Client: The target is the zinc-binding loop region of a homing endonuclease domain-containing protein from Crassostrea gigas.

Target sequence: MEDFFEQLRLRILEKSEIQGGPGGCFVWKGATTAHGYGVLRVRWPEEGPKFERVHRAILMAQMRLTRSQFPGGNLEVSHLCHKKLCVNAAHLVLETHEVNQERNHCKAQGFCCRAHHPHCILPCN

Starting minibinder: QSQKEVLEELIKLLKDGTRGKKIIKDMYNILIKNGDFSKKQKKVIIKIAIRLFKEYGDESDSIFDLFNALIDFLSQ

Folding the sequences together gives this model.
């Protein structure tokens, strides 16, 4: 189990490159969808092969949660840095779709509104 | 959840007028007429399904999961 999650994490990072900026984004260089999100096929030990969004997969690996254990429902993994291809787990948060959509307002303004926790990785005035 | 049901749900969720919906409808019609996909058909159809997944799979979590299920069926 630990080897699986560490191997998944290393596989994702191996296909990613460090970019500069606050906190340091780690940018996925593998396959993408039409909407610009990274995808990869993960061979889960009990669920078998599944396509996963890469930013979701890196957070699963860090949290050591399988597909069935990972929070579902109306929760999704959002980018605090607003970079769709970032796989730095410190830049990712589980939150509702509504909160994620609210963060797009901050992205458009270039400033953190301070209403969301954790804050966006943007200047907070 | 059956292969037929996965295709039916994708048809309901994909936007009318898109090429992706038309292709999924065509797959469904083949399945209904023949009862199954042949091994040779599956090899061709799975490549199409992966292309459609990359193109439409991010539209919702439901569509993402349905494409995973379709690709799983075609991989068997």
């Amino acid at each position: 189990m630990e080897d699986f999650f560490e191997q998944l994490r290393l596989r994702i990072l191996e296909k990613s490159e460090i970019q500069g900026g606050p906190g340091g984004c780690f940018v996925w260089k593998g396959a993408t969808t039409a909407h610009g999100y990274g995808v990869l096929r993960v061979r889960w030990p009990e669920e078998g092969p599944k396509f996963e969004r890469v930013h979701r997969a890196i957070l699963m690996a860090q949290m050591r949660l399988t597909r069935s254990q990972f929070p579902g429902g109306n929760l999704e993994v959002s980018h605090l840095c607003h970079k769709k291809l970032c796989v730095n787990a410190a830049h990712l948060v589980l939150e509702t779709h509504e909160v994620n959509q609210e963060r797009n307002h901050c992205k458009a303004q270039g400033f953190c509104c301070r209403a969301h926790h954790p804050h966006c990785i943007l200047p907070c005035n | 959840q059956s292969q037929k049901e996965v295709l039916e749900e994708l048809i309901k969720l994909l936007k009318d007028g898109t090429r992706g919906k038309k292709i999924i409808k065509d797959m469904y019609n083949i399945l209904i007429k023949n009862g199954d996909f042949s091994k040779k058909q599956k090899k061709v159809i799975i490549k199409i399904a992966i292309r459609l997944f990359k193109e439409y799979g991010d539209e919702s979590d439901s569509i993402f999961d349905l494409f995973n299920a379709l690709i799983d069926f075609l991989s068997q």

Consultant: All structures and binding effects here are computed predictions, with no experimental measurement behind them.

Client: In binder helix 3, F53 rests against the target's V39 and F51, while E55 grazes its A34. Does F53Y/E55D improve predicted binding over the starting design, our first template?

Consultant: No, predicted binding declines sharply, and no reliable pose emerges. Tyrosine's hydroxyl may suit that nonpolar patch poorly, but the two changes cannot be separated.

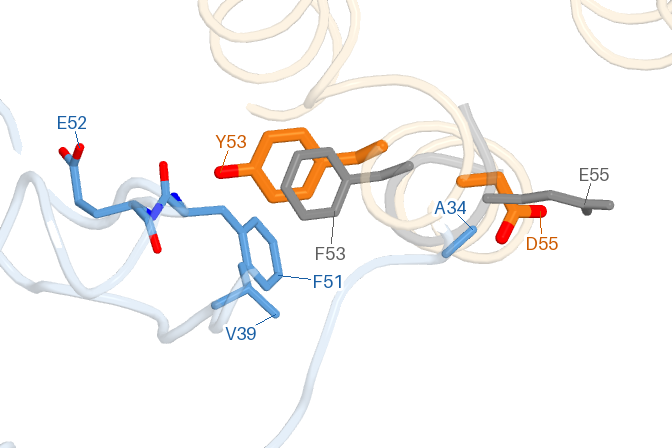
F53Y/E55D near target A34, V39 and F51, with old side chains gray, new ones orange and target residues blue. These views use one predicted model apiece and draw its polar contacts as dashes; the description keeps to bonds found in a majority of the models.

Client: F64, in binder helix 4, lies against the target's strand residues F51, E52 and R53. Does F64V make the modelled binder less effective?

Consultant: Yes, less effective in the prediction, with its placement now uncertain. Valine is probably too short to cover the stretch that the ring spans.

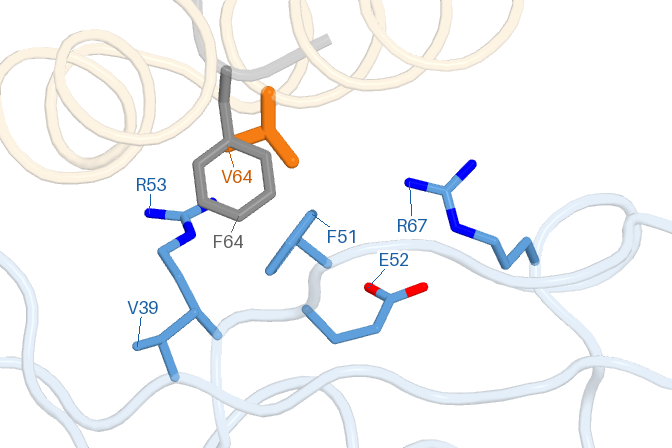
F64V beside target F51, E52 and R53.

Client: K54, in binder helix 3, forms a backbone-to-backbone hydrogen bond with target A34. With K54A, is predicted binding tightened or loosened?

Consultant: Loosened, by the look of the model, which finds no dependable pose. Alanine could make the same backbone bond, so the longer side chain presumably contributes something of its own.

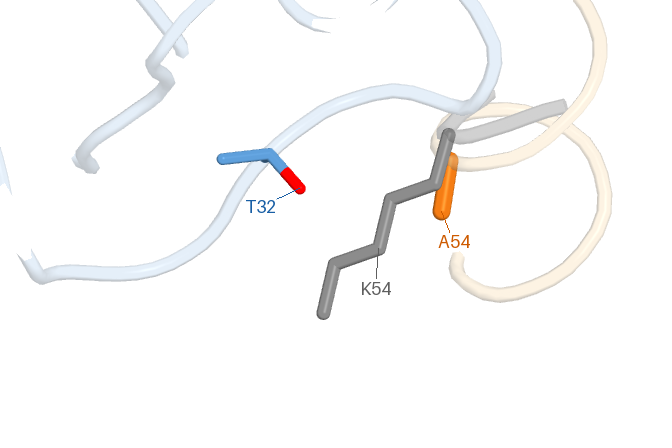
K54A near target T32.

Client: Back to the binder's F53, against target V39 and F51. Would F53L alone be expected to bind weaker than the template, or stronger?

Consultant: Much stronger, the prediction says, so it becomes the template. Leucine keeps the contact with target F51, and binder K54 now reaches V39, although binder D58 loses a salt bridge to target R53. A smaller, still nonpolar side chain may let the helix settle more comfortably.

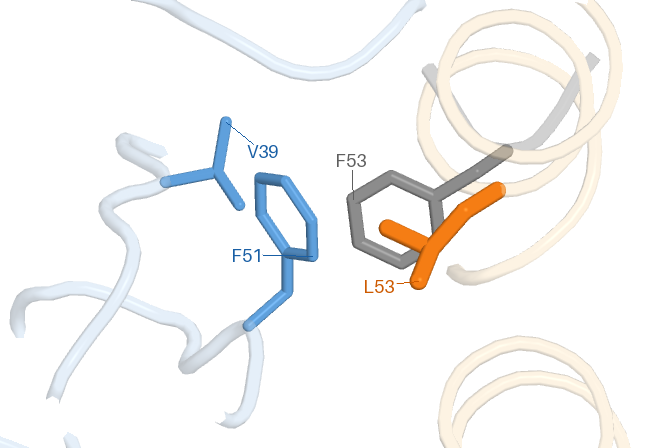
F53L beside target V39 and F51.

Client: Binder F64 still covers target F51, E52 and R53. What is the net effect of F64P on computed binding?

Consultant: A large predicted loss, with no credible docking arrangement. Proline removes the aromatic surface and lacks the backbone NH used in helical hydrogen bonds, so it may also distort helix 4.

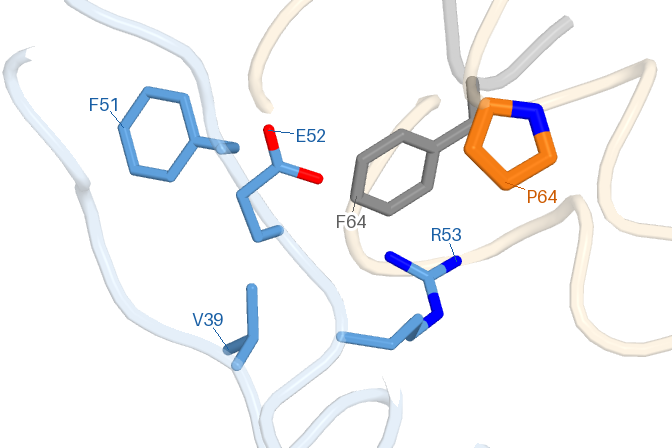
F64P beside target F51, E52 and R53.

Client: Binder D58 nestles against the target's loop residues T33 and H35, hydrogen bonding to both. N68, in helix 4, touches target K50 and F51 and hydrogen bonds to the F51 backbone. Does D58T/N68Y improve predicted binding?

Consultant: No, it falls steeply in the prediction, and the pose is unresolved. Threonine may not reproduce aspartate's bonds, and tyrosine may be too bulky to approach the strand backbone. Either could be responsible.

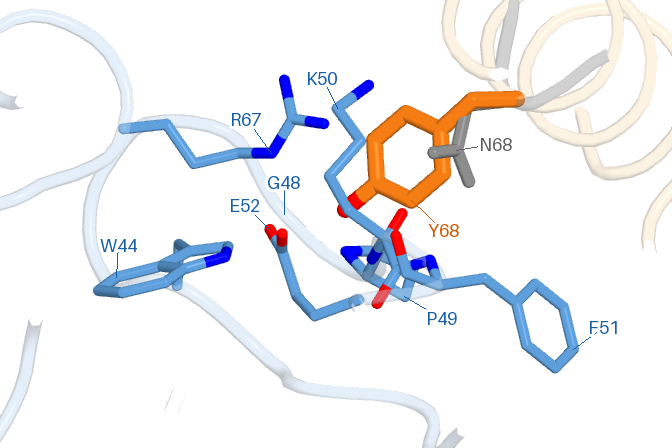
N68Y, laid onto the template's pose, near target K50, F51 and E52.

Client: In binder helix 4, D61 forms a salt bridge with target R53, and S75 just brushes R41. Does D61P/S75L make the modelled binder less effective?

Consultant: Yes, it is predicted to be far less effective. P61 has no lasting contact with the target, while L75 still only brushes R41. I suspect the lost charge pair and a proline in the helix, though neither change is isolated.

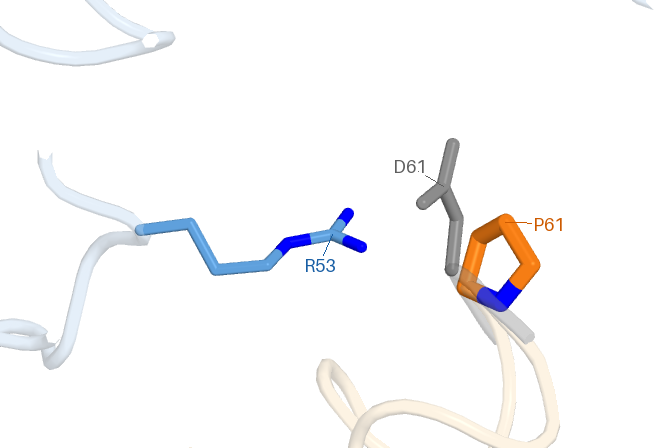
D61P near target R53.

Client: Binder N68 touches target K50 and F51 and bonds to the F51 backbone, while D72, a turn further along, pairs with K50's charge. With N68D/D72Y, is predicted binding tightened or loosened?

Consultant: Greatly loosened, according to the model. D68 keeps the K50 contact and a backbone bond but no longer nestles against F51, and Y72 finds no stable partner. Binder D58 gains contacts with target Y37 and the H35 backbone, and F64 with V39, apparently without compensating. An acid may fit poorly beside F51, but the cause could lie with either change.

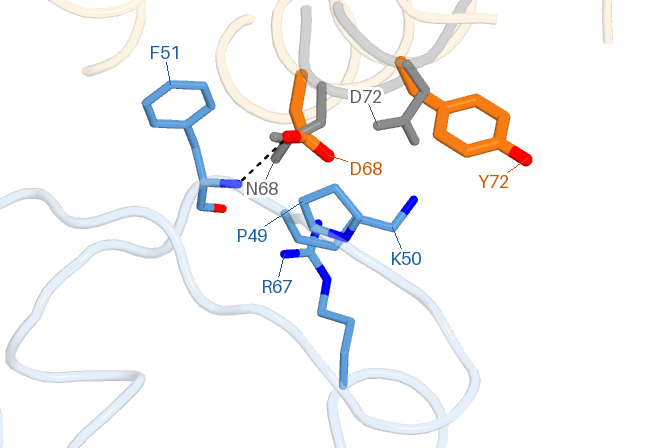
N68D/D72Y near target P49, K50 and F51.

Client: Binder K54 now touches target V39 as well as bonding to the A34 backbone. Would K54F be expected to bind weaker or stronger?

Consultant: Stronger, on the prediction, and it is the new template. F54 keeps the backbone bond and lies against target T32, V39 and F51. Its ring likely covers this largely nonpolar surface better than lysine's slender, charged chain.

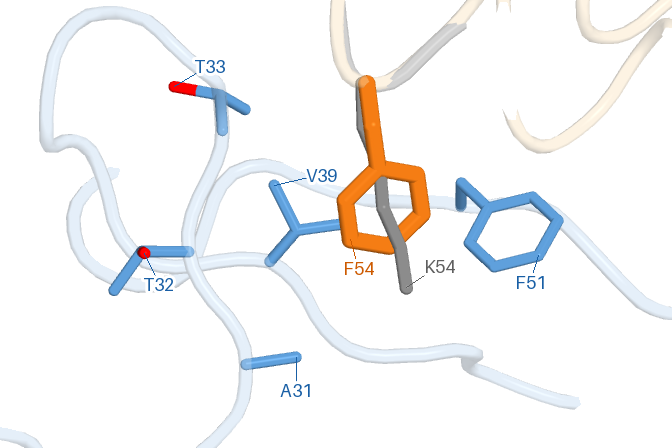
K54F among target T32, V39 and F51.

Client: In this template, binder D58 hydrogen bonds to target T33 and sits against T33, H35 and Y37. What net effect does D58L have on computed binding?

Consultant: A heavy predicted loss, leaving no trustworthy pose. Leucine's side chain cannot hydrogen bond, which suggests that this loop needs a polar partner.

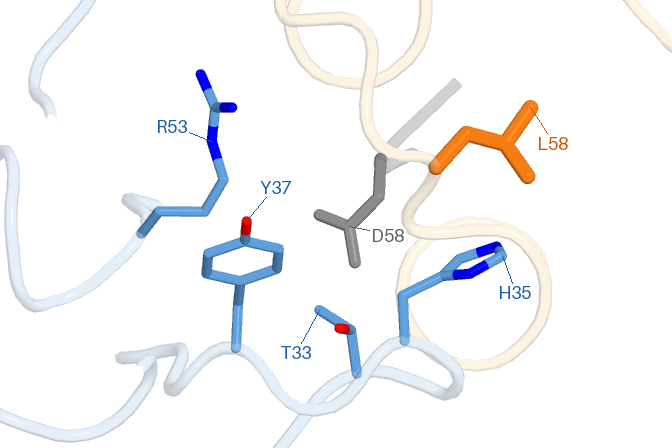
D58L beside target T33, H35 and Y37.

Client: Binder D72 has its salt bridge to target K50. Does D72K improve predicted binding?

Consultant: No, predicted binding declines. The bridge disappears, and K72 makes only glancing contact with target E47. Placing a positive charge near K50 may matter more than losing the bridge itself.

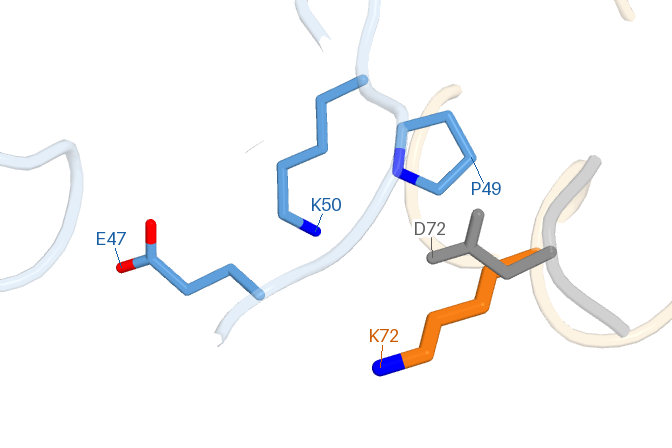
D72K near target E47 and K50.

Client: I45, in binder helix 3, has no persistent target contact, and D65, in helix 4, forms a salt bridge with target R67. Does I45F/D65E make the modelled binder less effective?

Consultant: No, more effective by prediction, and both changes enter the template. F45 also stays clear of the target. E65 keeps the R67 bridge, though it comes close to the like-charged target E52. Glutamate's extra reach might help, or F45 might stabilize the binder, but the contacts do not explain the gain.

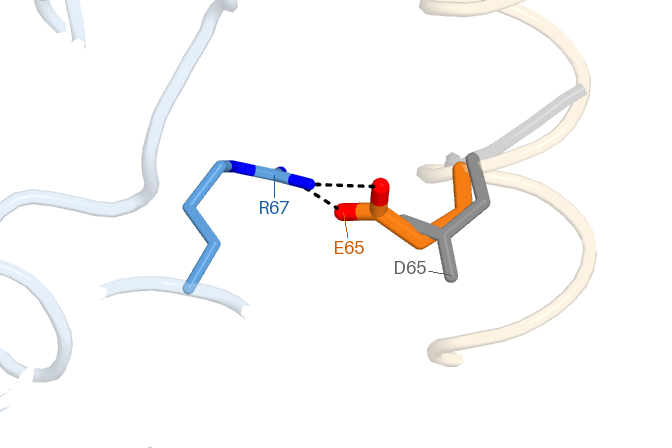
D65E beside target R67.

Client: Binder L53 and N68 both touch target F51, with N68 also bonding to its backbone and contacting K50. With L53K/N68Y, is predicted binding tightened or loosened?

Consultant: Severely loosened in the model, with no settled pose. A charge against F51 and a bulky ring replacing the small amide are both plausible causes. N68Y again comes with another change, so its own effect is unknown.

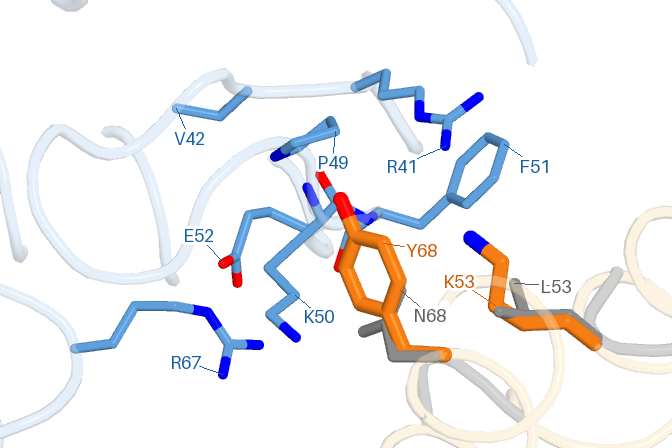
L53K/N68Y, laid onto the template's pose, near target K50, F51 and E52.

Client: Take binder L53 alone, against target F51. Would L53E be expected to bind weaker or stronger?

Consultant: Far weaker, by the prediction. E53 still touches F51, and binder D58 regains its bridge to target R53, but F54 loses target T32 and N68 no longer rests against F51. A carboxylate on that aromatic surface probably unsettles the neighboring contacts.

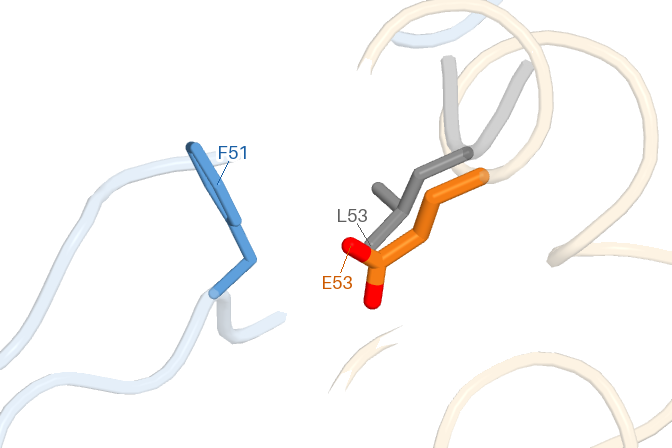
L53E beside target F51.

Client: Binder E65 bridges to target R67 while sitting near E52. What is the net effect of E65Y on computed binding?

Consultant: A net predicted loss. Y65 merely skims R67. The salt bridge seems to be worth more than relief from the like charge of E52.

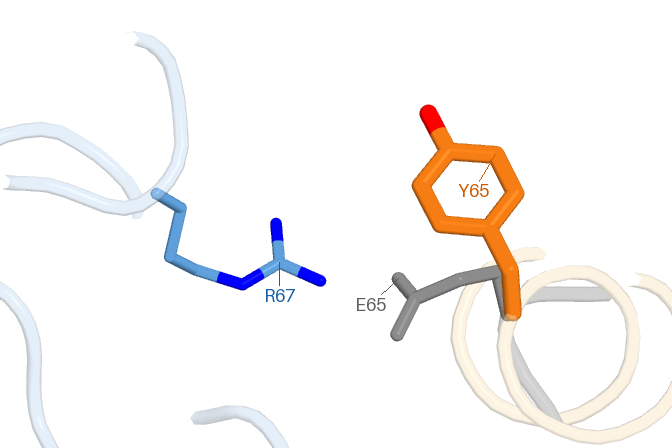
E65Y beside target R67.

Client: Binder D58 bonds to target T33 and lies against T33, H35 and Y37. Does D58N improve predicted binding?

Consultant: No, binding is predicted to decline. N58 retains the hydrogen bond and touches the same residues, so the contacts offer no explanation. The negative charge may itself help, perhaps because target R53 is nearby.

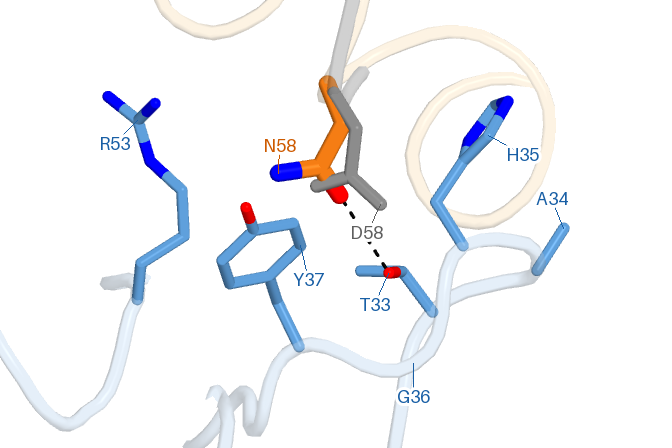
D58N among target T33, H35, Y37 and R53.

Client: Binder F54 covers target T32, V39 and F51 and bonds to the A34 backbone. Does F54M make the modelled binder less effective?

Consultant: No, about equally effective in the prediction, so the template keeps F54. Methionine loses T32 but holds V39, F51 and the backbone bond. Nonpolar bulk seems to matter here more than aromaticity.

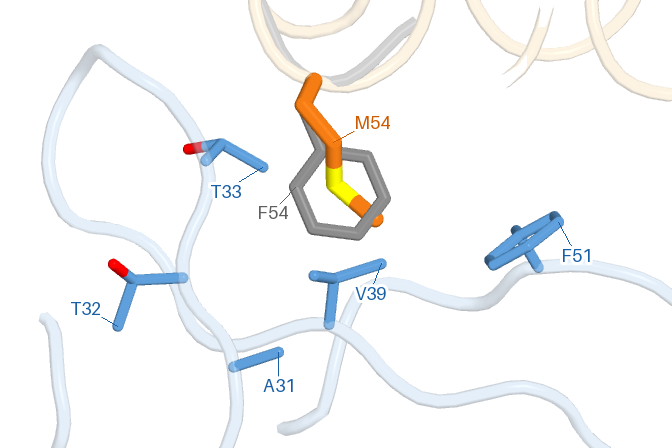
F54M among target T32, V39 and F51.

Client: Binder E55 grazes target A34 and H35, and D72 pairs with K50. With E55Q/D72F, is predicted binding tightened or loosened?

Consultant: Seemingly neither in the model, and the template stands. Q55 grazes the same residues, while F72 makes no lasting contact. Unless the changes offset each other, the K50 bridge is dispensable, which fits charge repulsion as the trouble with D72K.

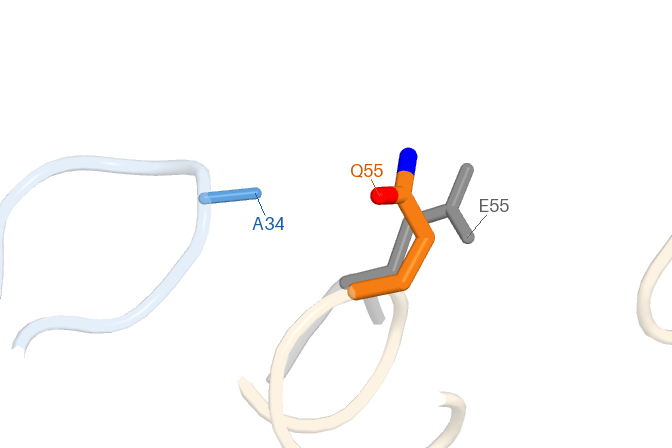
E55Q near target A34.

Client: With binder E55 only lightly touching target A34 and H35, would E55I be expected to bind weaker or stronger?

Consultant: Probably neither; predicted binding is roughly equal, so E55 stays. Isoleucine makes the same faint contacts, suggesting a tolerant position at the edge of the interface.

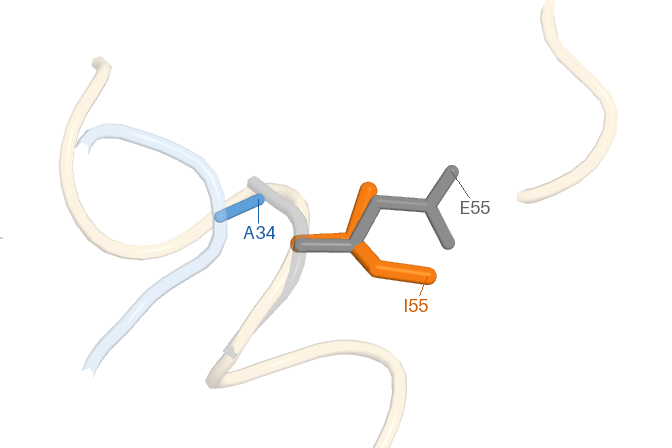
E55I near target A34.

Client: Which design comes out best overall?

Consultant: The template carrying I45F/F53L/K54F/D65E. It has a confidently modelled interface and is predicted to bind far better than the starting design.

Its sequence is: QSQKEVLEELIKLLKDGTRGKKIIKDMYNILIKNGDFSKKQKKVFIKIAIRLLFEYGDESDSIFELFNALIDFLSQ

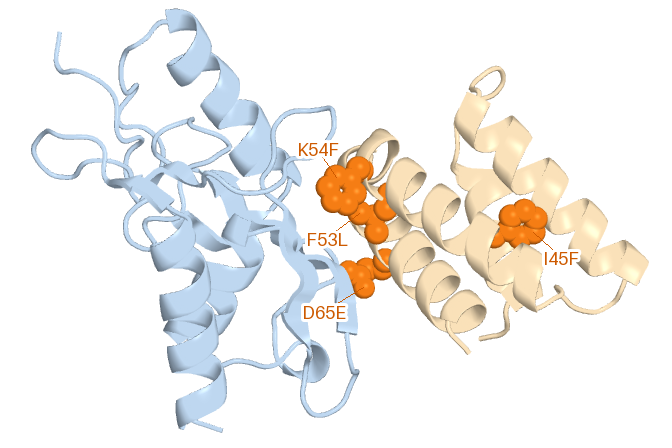
The whole final complex, with the target pale blue, the binder pale orange and side chains that differ from the start as orange spheres.

Client: What does this target want from a binder?

Consultant: The predictions favor nonpolar cover for target F51, supplied by binder I50, L53, F54, F64 and I71, though I50 and I71 are never varied. Leucine does best among the residues tried at binder position 53. Position 54 favors phenylalanine or methionine, reaching target V39 and F51 while its backbone bonds to A34, and position 64 favors phenylalanine.

Around that core, the predictions favor acids on the binder: D58 at the target loop bearing T33, H35 and Y37, D61 facing R53 and R56, and E65 facing R67. Binder N68 bonds to the target F51 backbone and looks worth keeping, although it and D61 are only changed alongside other residues. Position 55 appears tolerant, and the salt bridge from position 72 may be optional.

The predictions argue against charge at binder position 53, alanine at 54, valine or proline at 64, removing the acid at 58 or 65, and lysine at 72 near the target's K50.